The target is the acyl-CoA-binding protein of Deinococcus.

Target sequence: MTSDIQAAFVRAQQDAQTLSKKPSNDVMLRLYALYKQGSGGDAGTERPGGFDFVGAAKYDAWDALRGKSTEDAQREYIELVRSLQAGS

Starting nanobody, numbered sequentially along the chain: QVQLQESGGGLVQAGGSLRLSCAASGSLSLMLGADWDRQAPGKQRELVATISLRGKTKYADSVKGRFTISRDNAKNTVYLQMNSLKPEDTAVYYCNAGLLDLGPVIRDYWGQGTQVTVSS

Computed backbone of the complex, before any changes:
Amino acid sequence: MTSDIQAAFVRAQQDAQTLSKKPSNDVMLRLYALYKQGSGGDAGTERPGGFDFVGAAKYDAWDALRGKSTEDAQREYIELVRSLQAGS
Amino acid sequence: QVQLQESGGGLVQAGGSLRLSCAASGSLSLMLGADWDRQAPGKQRELVATISLRGKTKYADSVKGRFTISRDNAKNTVYLQMNSLKPEDTAVYYCNAGLLDLGPVIRDYWGQGTQVTVSS
């Protein structure tokens, strides 16, 4: 069942791609983290080991939101995108 | 639409220096990490240096002390400073980077390569 929040979450994903300025690095990582948490819940238990810094960056950003409900992550994602659309 | 563009290769005498650049063009993307690899004729591609988003680095033993990887986040560019070059460093050098876009999608990109030739 699609909730009002899930519909807004999907729309916010599309809206993020229309931004004209790159957000700061921390905001970029937070957008990614909230997207992953809101889409699939907590990160898995195994951090990428020994292989690449990209995988570690992905995992660590996502894992920082462990325990946040998918609905709360979706709300925060939507709010963050809206704030970026309103400008800086 | 994102492309990685290497530059800075060329012919240099042993003992010389070159600085390679790899720039991500035309994107609102965050470079999460980047590698320099090289491939000499008839050999397998090997990792030369890697750098994390926060600047942590790792080098192949064969280049430690001679090569330095660095990045300029404002330009979405990674560099490889190559000093004390040896004929054994002759190879095509490739840049690889993981970029996070606003989708938010993370994709790996490779450059086309730049030739480094070190003459004795």

All structures and outcomes here come from computation, not from experiment.

## Candidate 1: L100I/P104M

The annotation for L100I/P104M is strongly affinity-reducing, as predicted against the starting parent sequence. In the parent's CDR3, L100 lies against target M28, L29 and Y32, and P104 against target Y32 and Y35. The candidate cannot be placed reliably on the target. Both replacements are nonpolar, which suggests a problem of shape, though neither can be blamed alone.

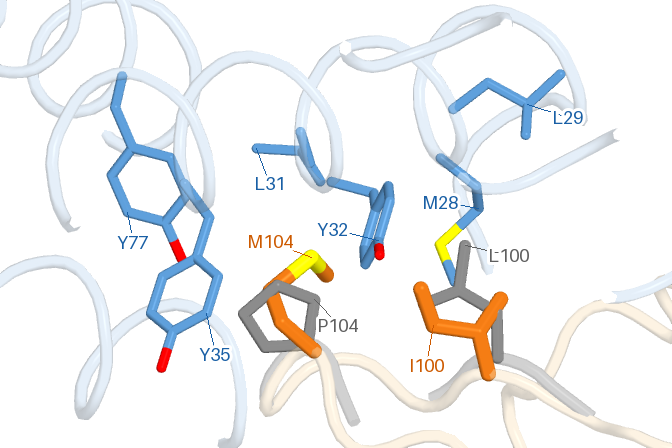
L100I and P104M near target M28, L29, Y32 and Y35, with old side chains gray, new ones orange and target residues blue. Only one of the repeated predictions is pictured each time, with dashes for its possible hydrogen bonds; some don't hold up in repeat predictions, and the text doesn't count them.

## Candidate 2: L53I/L100Q/L102V

With the parent sequence as the baseline, L53I/L100Q/L102V sharply lowers predicted affinity. Binder L53 and L100 originally share target L29, while L102 covers target L19, P23 and M28. No dependable complex emerges for the candidate. A polar glutamine and two beta-branched side chains may fit this hydrophobic surface less well than the leucines do.

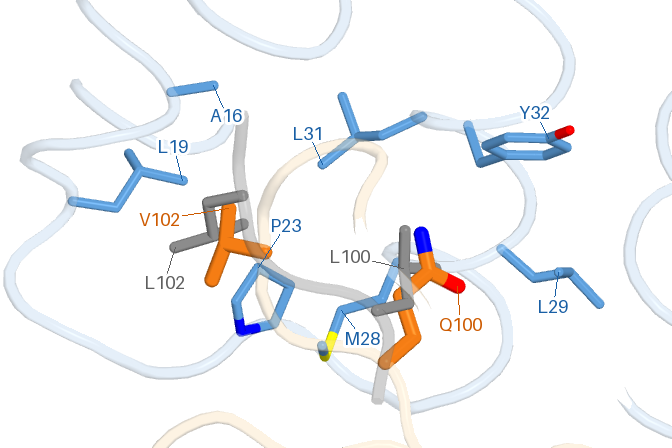
L100Q and L102V with target L19, P23, M28, L29 and Y32.

## Candidate 3: L30D/S52I

For L30D/S52I, the predicted affinity annotation is a large decline from the parent sequence. Binder L30 rests on target N25, M28 and L29, and S52 on target F53; the candidate's binding mode is uncertain. Burying a charge against methionine and leucine is a plausible cost, and isoleucine could also crowd the phenylalanine.

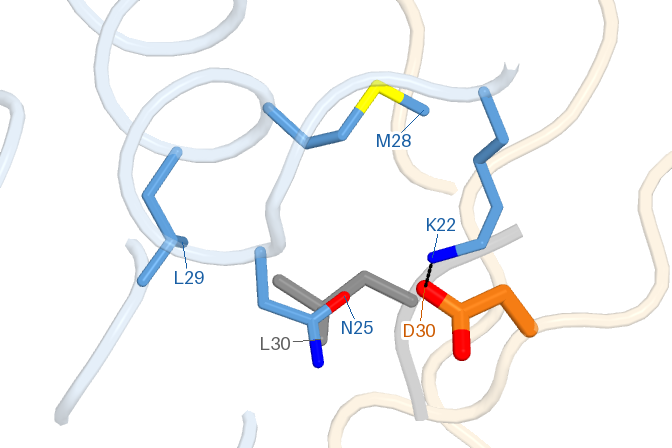
L30D beside target K22, N25, M28 and L29.

## Candidate 4: L28M/P104N

Carrying L28M/P104N, the binder is predicted to bind better than the parent sequence. Its methionine keeps the leucine's contacts with target loop residues K21 and K22. N104 stays against target Y32 and Y35 and adds a hydrogen bond to target Y77. Elsewhere, binder L32 gains target A57, while L100 loses target M28.

An amide pairing with a tyrosine is an appealing explanation, but the substitutions are not tested separately. Both enter the parent sequence.

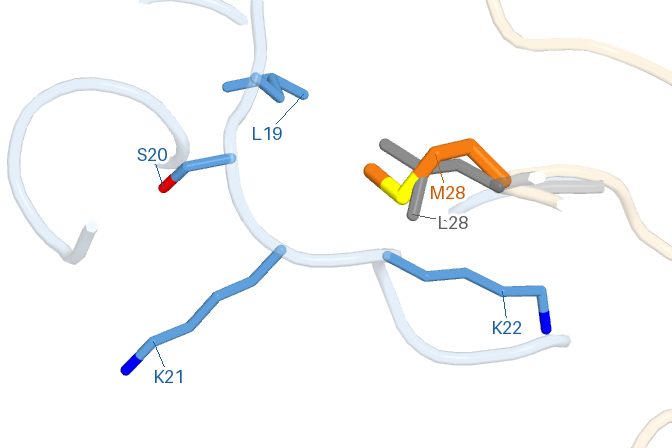
L28M alongside target L19, S20, K21 and K22.

## Candidate 5: S29K/L102Y

After S29K/L102Y, computed affinity is greatly reduced. In the parent sequence, S29 only grazes target K22 and M28, whereas L102 nestles among target A16, L19, P23 and M28. The new contacts cannot be assigned with confidence. Tyrosine may be too bulky for that site, and the added lysine may be repelled by target K22.

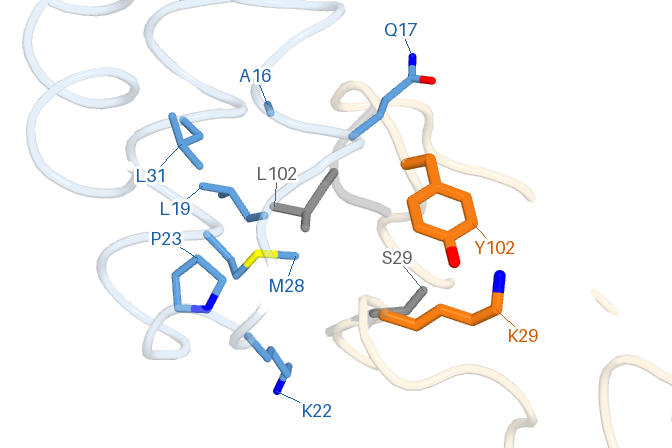
S29K and L102Y with target A16, L19, K22, P23 and M28.

## Candidate 6: S29Q/L53V/D101R

If the binder acquires S29Q/L53V/D101R, the complex is expected to be less stable than the parent's. Positions 29 and 101 remain marginal to the interface. The shorter V53 gives up target L29 and merely brushes target A57, and N104 loses its packing against target Y32.

These losses seem to outweigh the gains: binder L47 reaches target F51, and binder K58 meets target F53 and hydrogen-bonds to the backbone of target G50.

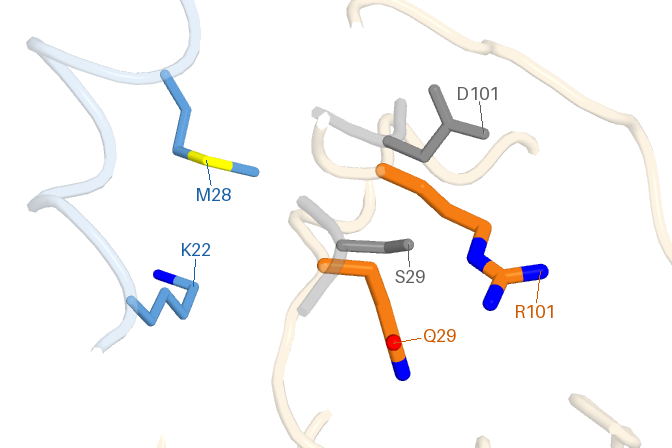
S29Q and D101R near target K22 and M28.

## Candidate 7: S29E/T50E/G98F

The predicted annotation for S29E/T50E/G98F is affinity-reducing relative to the parent sequence. The contacts alone do not explain this. Two glancing contacts become firmer, with E29 forming a backbone hydrogen bond to target K22 and F98 settling on target V54. Position 50 keeps target F53, although binder L32 loses target A57. One possible cost is placing the charged E50 against a nonpolar ring.

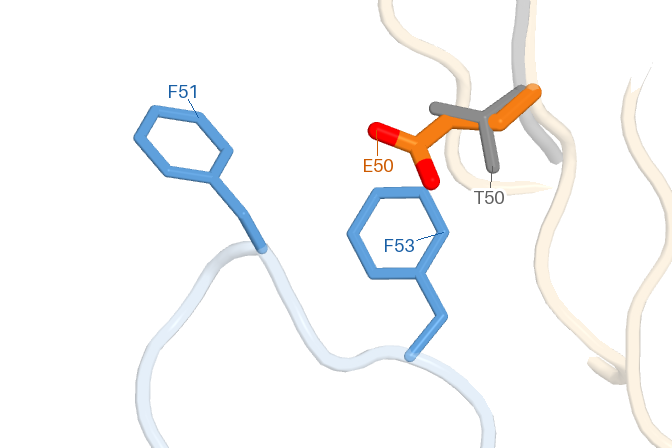
T50E next to target F51 and F53.

## Candidate 8: S29V/G103A

Against the parent sequence, S29V/G103A raises predicted affinity. Alanine's methyl group turns a faint contact with target Q17 into real packing, while V29, like the serine, only skims target K22 and M28. Binder M28 also gains target S20, and binder K58 gains target F53.

Both replacements restrict backbone freedom and may steady their loops, though their shares of the gain are unknown. Both join the parent sequence.

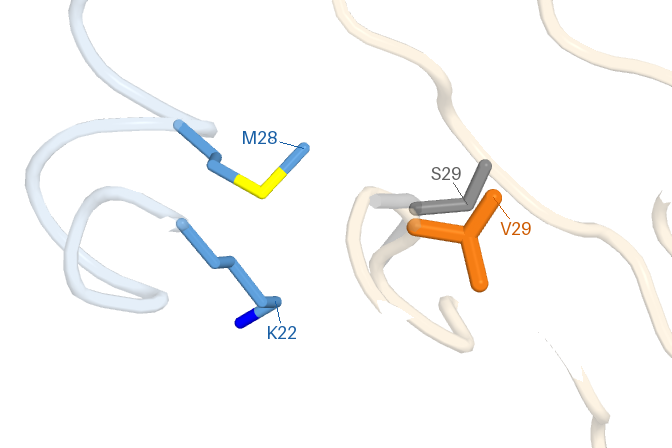
S29V near target K22 and M28.

## Candidate 9: M28E/S52M

For M28E/S52M, computed affinity shows a steep decline from the parent sequence. Where methionine spans target S20, K21 and K22, glutamate holds only the last, despite carrying a charge opposite to the lysines. M52 makes just fleeting contact with target G50 and F53. Binder T50, K56 and K58 all lose that phenylalanine, while binder D35 picks it up. A long side chain in place of S52 probably disturbs the way CDR2 cradles the ring.

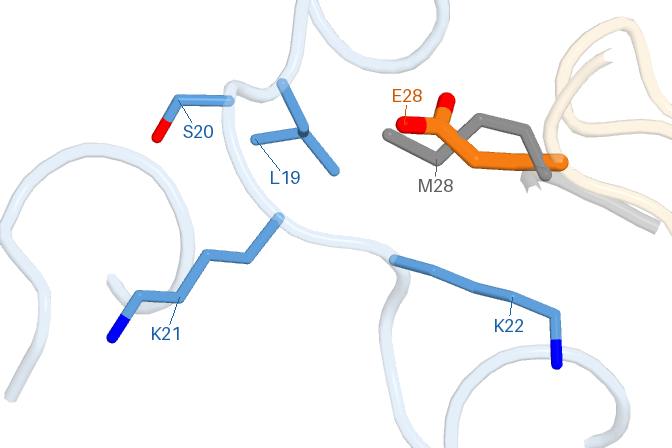
M28E alongside target L19, S20, K21 and K22.

## Candidate 10: S27R/N104G

Carrying S27R/N104G, the binder is predicted to be severely impaired in binding relative to the parent sequence. Position 27 stays at the fringe of target K22. G104 loses the hydrogen bond to target Y77 and only brushes target L31, Y32 and Y35, while binder L32 lets go of target V54 and A57.

A backbone hydrogen bond from V29 to target K22 and added packing of L100 against target M28 and L29 do not compensate. Removing the asparagine side chain is the likelier cause.

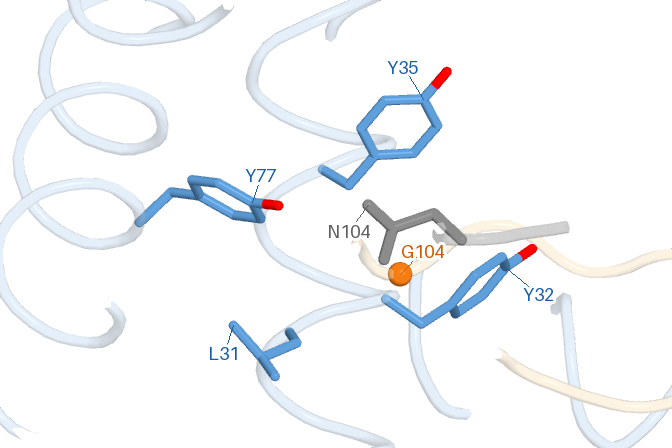
N104G with target L31, Y32, Y35 and Y77.

## Candidate 11: L30S/L102W/A103S

Modelled affinity after L30S/L102W/A103S is far below that of the parent sequence. There, L30 and L102 both lean on target M28 and nearby residues, and A103 meets target Q17. The candidate has no trustworthy docked arrangement. Serine at 30 removes nonpolar surface, tryptophan may overfill the leucine's site, and serine at 103 adds polarity; any of these could contribute.

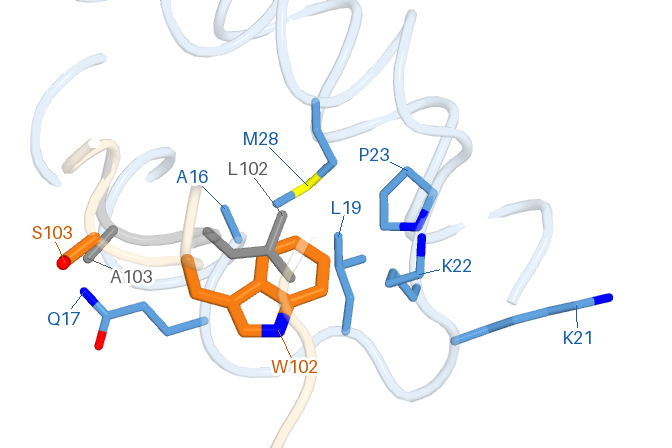
L102W and A103S among target A16, Q17, L19, P23 and M28.

## Candidate 12: L32G/I51F

Should the parent sequence acquire L32G/I51F, the complex is predicted to be much less stable. Binder L32 normally covers target V54 and A57, while I51 has little contact with target F53. The candidate's placement is unresolved. Glycine offers nothing to replace the leucine's packing, and phenylalanine at 51, a position that usually faces the nanobody core, might distort CDR2.

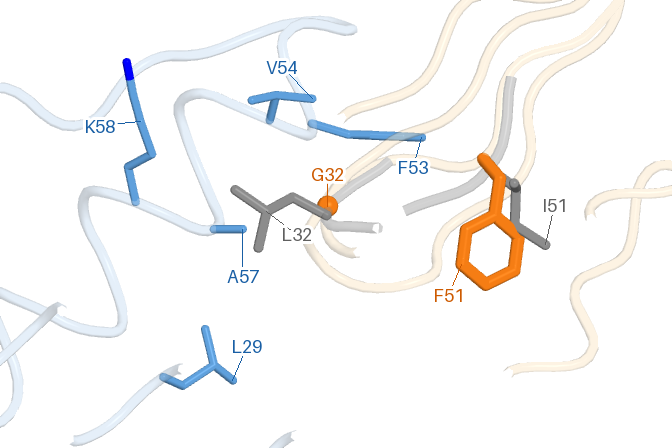
L32G and I51F laid onto the parent's pose, with target F53, V54 and A57.

## Candidate 13: M28W/K56R/I106V

The computed annotation for M28W/K56R/I106V is affinity-enhancing over the parent sequence. W28 retains target S20, K21 and K22 and extends to target L19. R56 keeps the lysine's contact with target F53, and V106 keeps target K58 but loses target Y32. Binder K58 also loses target F53, and L102 loses target A16.

The broad indole lying along the target loop may more than repay these losses, although no candidate isolates it. All three substitutions pass into the parent sequence.

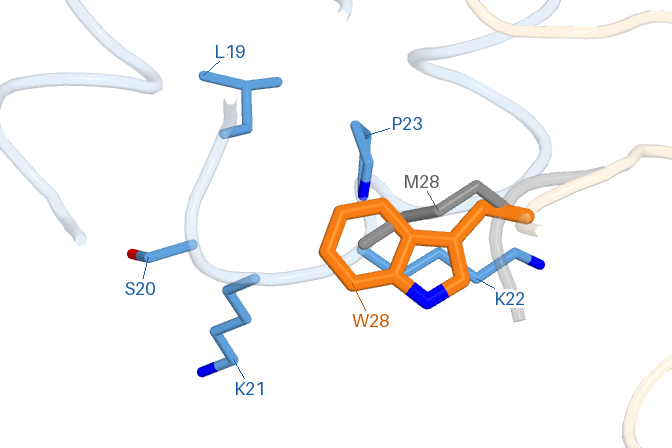
M28W alongside target L19, S20, K21, K22 and P23.

## Candidate 14: L32Q/L102W

Taking the parent sequence as the baseline, L32Q/L102W greatly lowers expected affinity. The parent's L32 lies on target V54, A57 and K58, and its L102 on target P23 and M28. No reliable bound structure is obtained. Glutamine brings polarity to a largely aliphatic contact, and tryptophan may again be too large, but their effects cannot be separated.

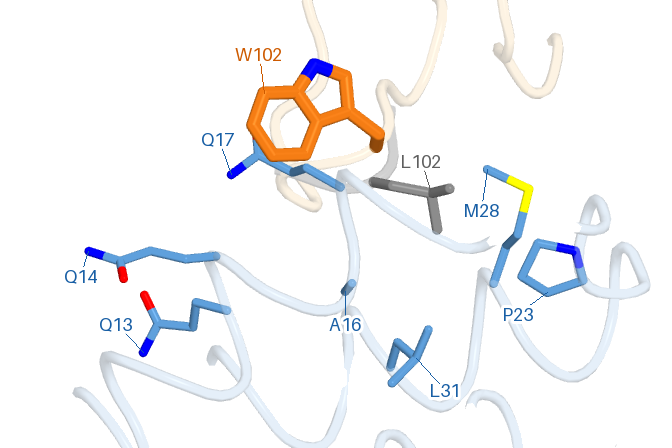
L102W laid onto the parent's pose, with target A16, Q17, P23 and M28.

## Candidate 15: I51D/N104D

The affinity annotation for I51D/N104D is a large predicted decline from the parent sequence. N104 sits against target Y32 and Y35 and hydrogen-bonds to target Y77, while I51 hardly reaches target F53. The new geometry is too uncertain to read. Aspartate has nearly asparagine's shape but is charged and lacks its hydrogen-bond donor, which may matter among these tyrosines. A charge at the probably buried position 51 could be just as damaging.

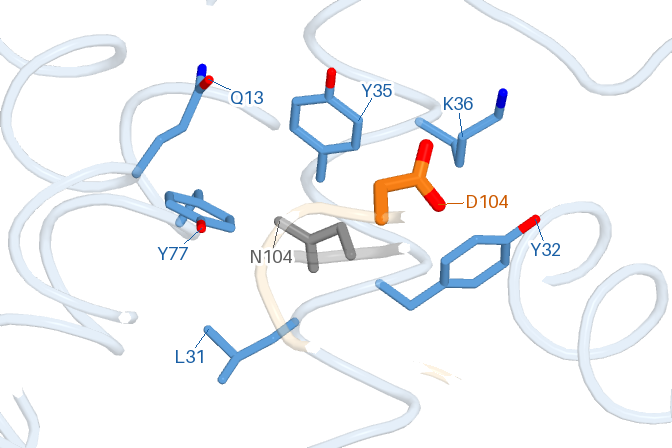
N104D with target Y32, Y35, K36 and Y77.

## Candidate 16: L30R/G33Q/L102V

With L30R/G33Q/L102V, the binder is modelled as binding far more weakly than the parent sequence. Beforehand, L30 contacts target N25, M28 and L29, L102 contacts target P23 and M28, and G33 lies at the edge of target V54. The candidate finds no convincing position on the target. Arginine's charge, added bulk at 33 and valine's shorter reach are all plausible costs.

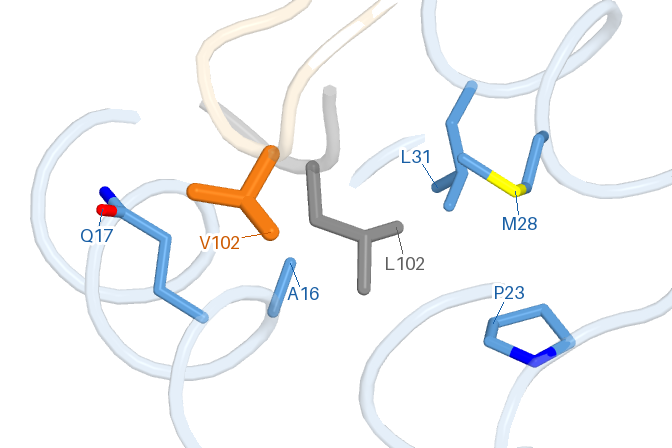
L102V laid onto the parent's pose, with target A16, P23, M28 and L31.

## Candidate 17: L30I/R54L/T57R

After L30I/R54L/T57R, predicted affinity is reduced from that of the parent sequence. I30 meets target N25, M28 and L29 just as leucine does. Position 54 has no lasting target contact in either form, and R57 loses threonine's faint contact with target F53. These small differences do not explain the decline.

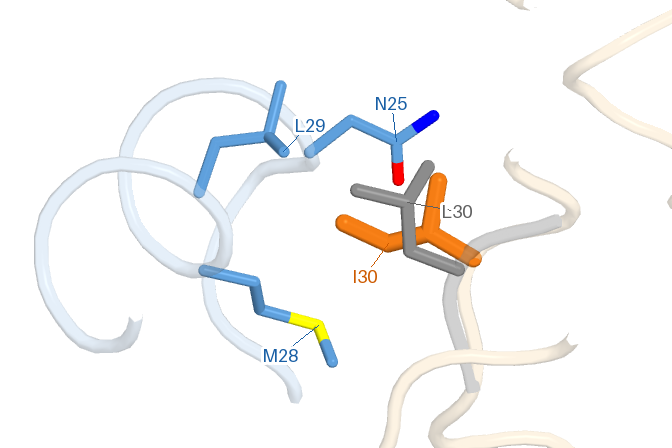
L30I beside target N25, M28 and L29.

## The resulting design and what the target wants

The best design is candidate 13, which carries L28W/S29V/K56R/G103A/P104N/I106V relative to the start. It is predicted to bind far better than the starting nanobody, and its interface is modelled with confidence.

Final sequence: QVQLQESGGGLVQAGGSLRLSCAASGSWVLMLGADWDRQAPGKQRELVATISLRGRTKYADSVKGRFTISRDNAKNTVYLQMNSLKPEDTAVYYCNAGLLDLANVVRDYWGQGTQVTVSS

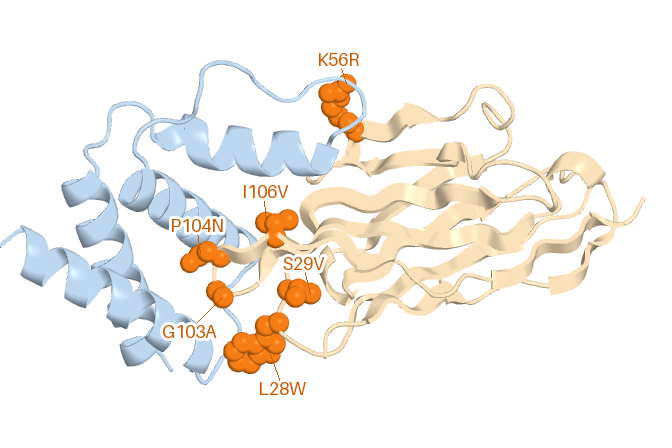
The whole final complex, with the target pale blue, the binder pale orange and side chains that differ from the start as orange spheres.

The predictions favor a leucine-rich center. Binder L30, L53, L100 and L102 cover the surface formed by target P23, N25, M28, L29 and Y32, while L32 covers target V54, A57 and K58. Every candidate that replaces one of these leucines fares worse, even with isoleucine or valine. Since substitutions always come in groups, preferences at single positions remain inferences.

The predicted gains lie around that center. They favor a large, uncharged side chain such as tryptophan at 28 along target L19 to K22, alanine at 103 against target Q17, and asparagine at 104 to meet target Y32 and Y35 and hydrogen-bond to Y77. Valines at 29 and 106 are compatible with these gains. Target F53 appears best served by small residues at binder 50 and 52, with arginine or lysine at 56 alongside, and binder K58 rests on nearby target F51.

The predictions disfavor charged or polar replacements for the central leucines, aromatic bulk at 102, glycine at 32 or 104, larger residues at 52, replacement of I51, and acidic residues at 28, 50 or 104. An added contact seems worth having only if the central packing largely survives.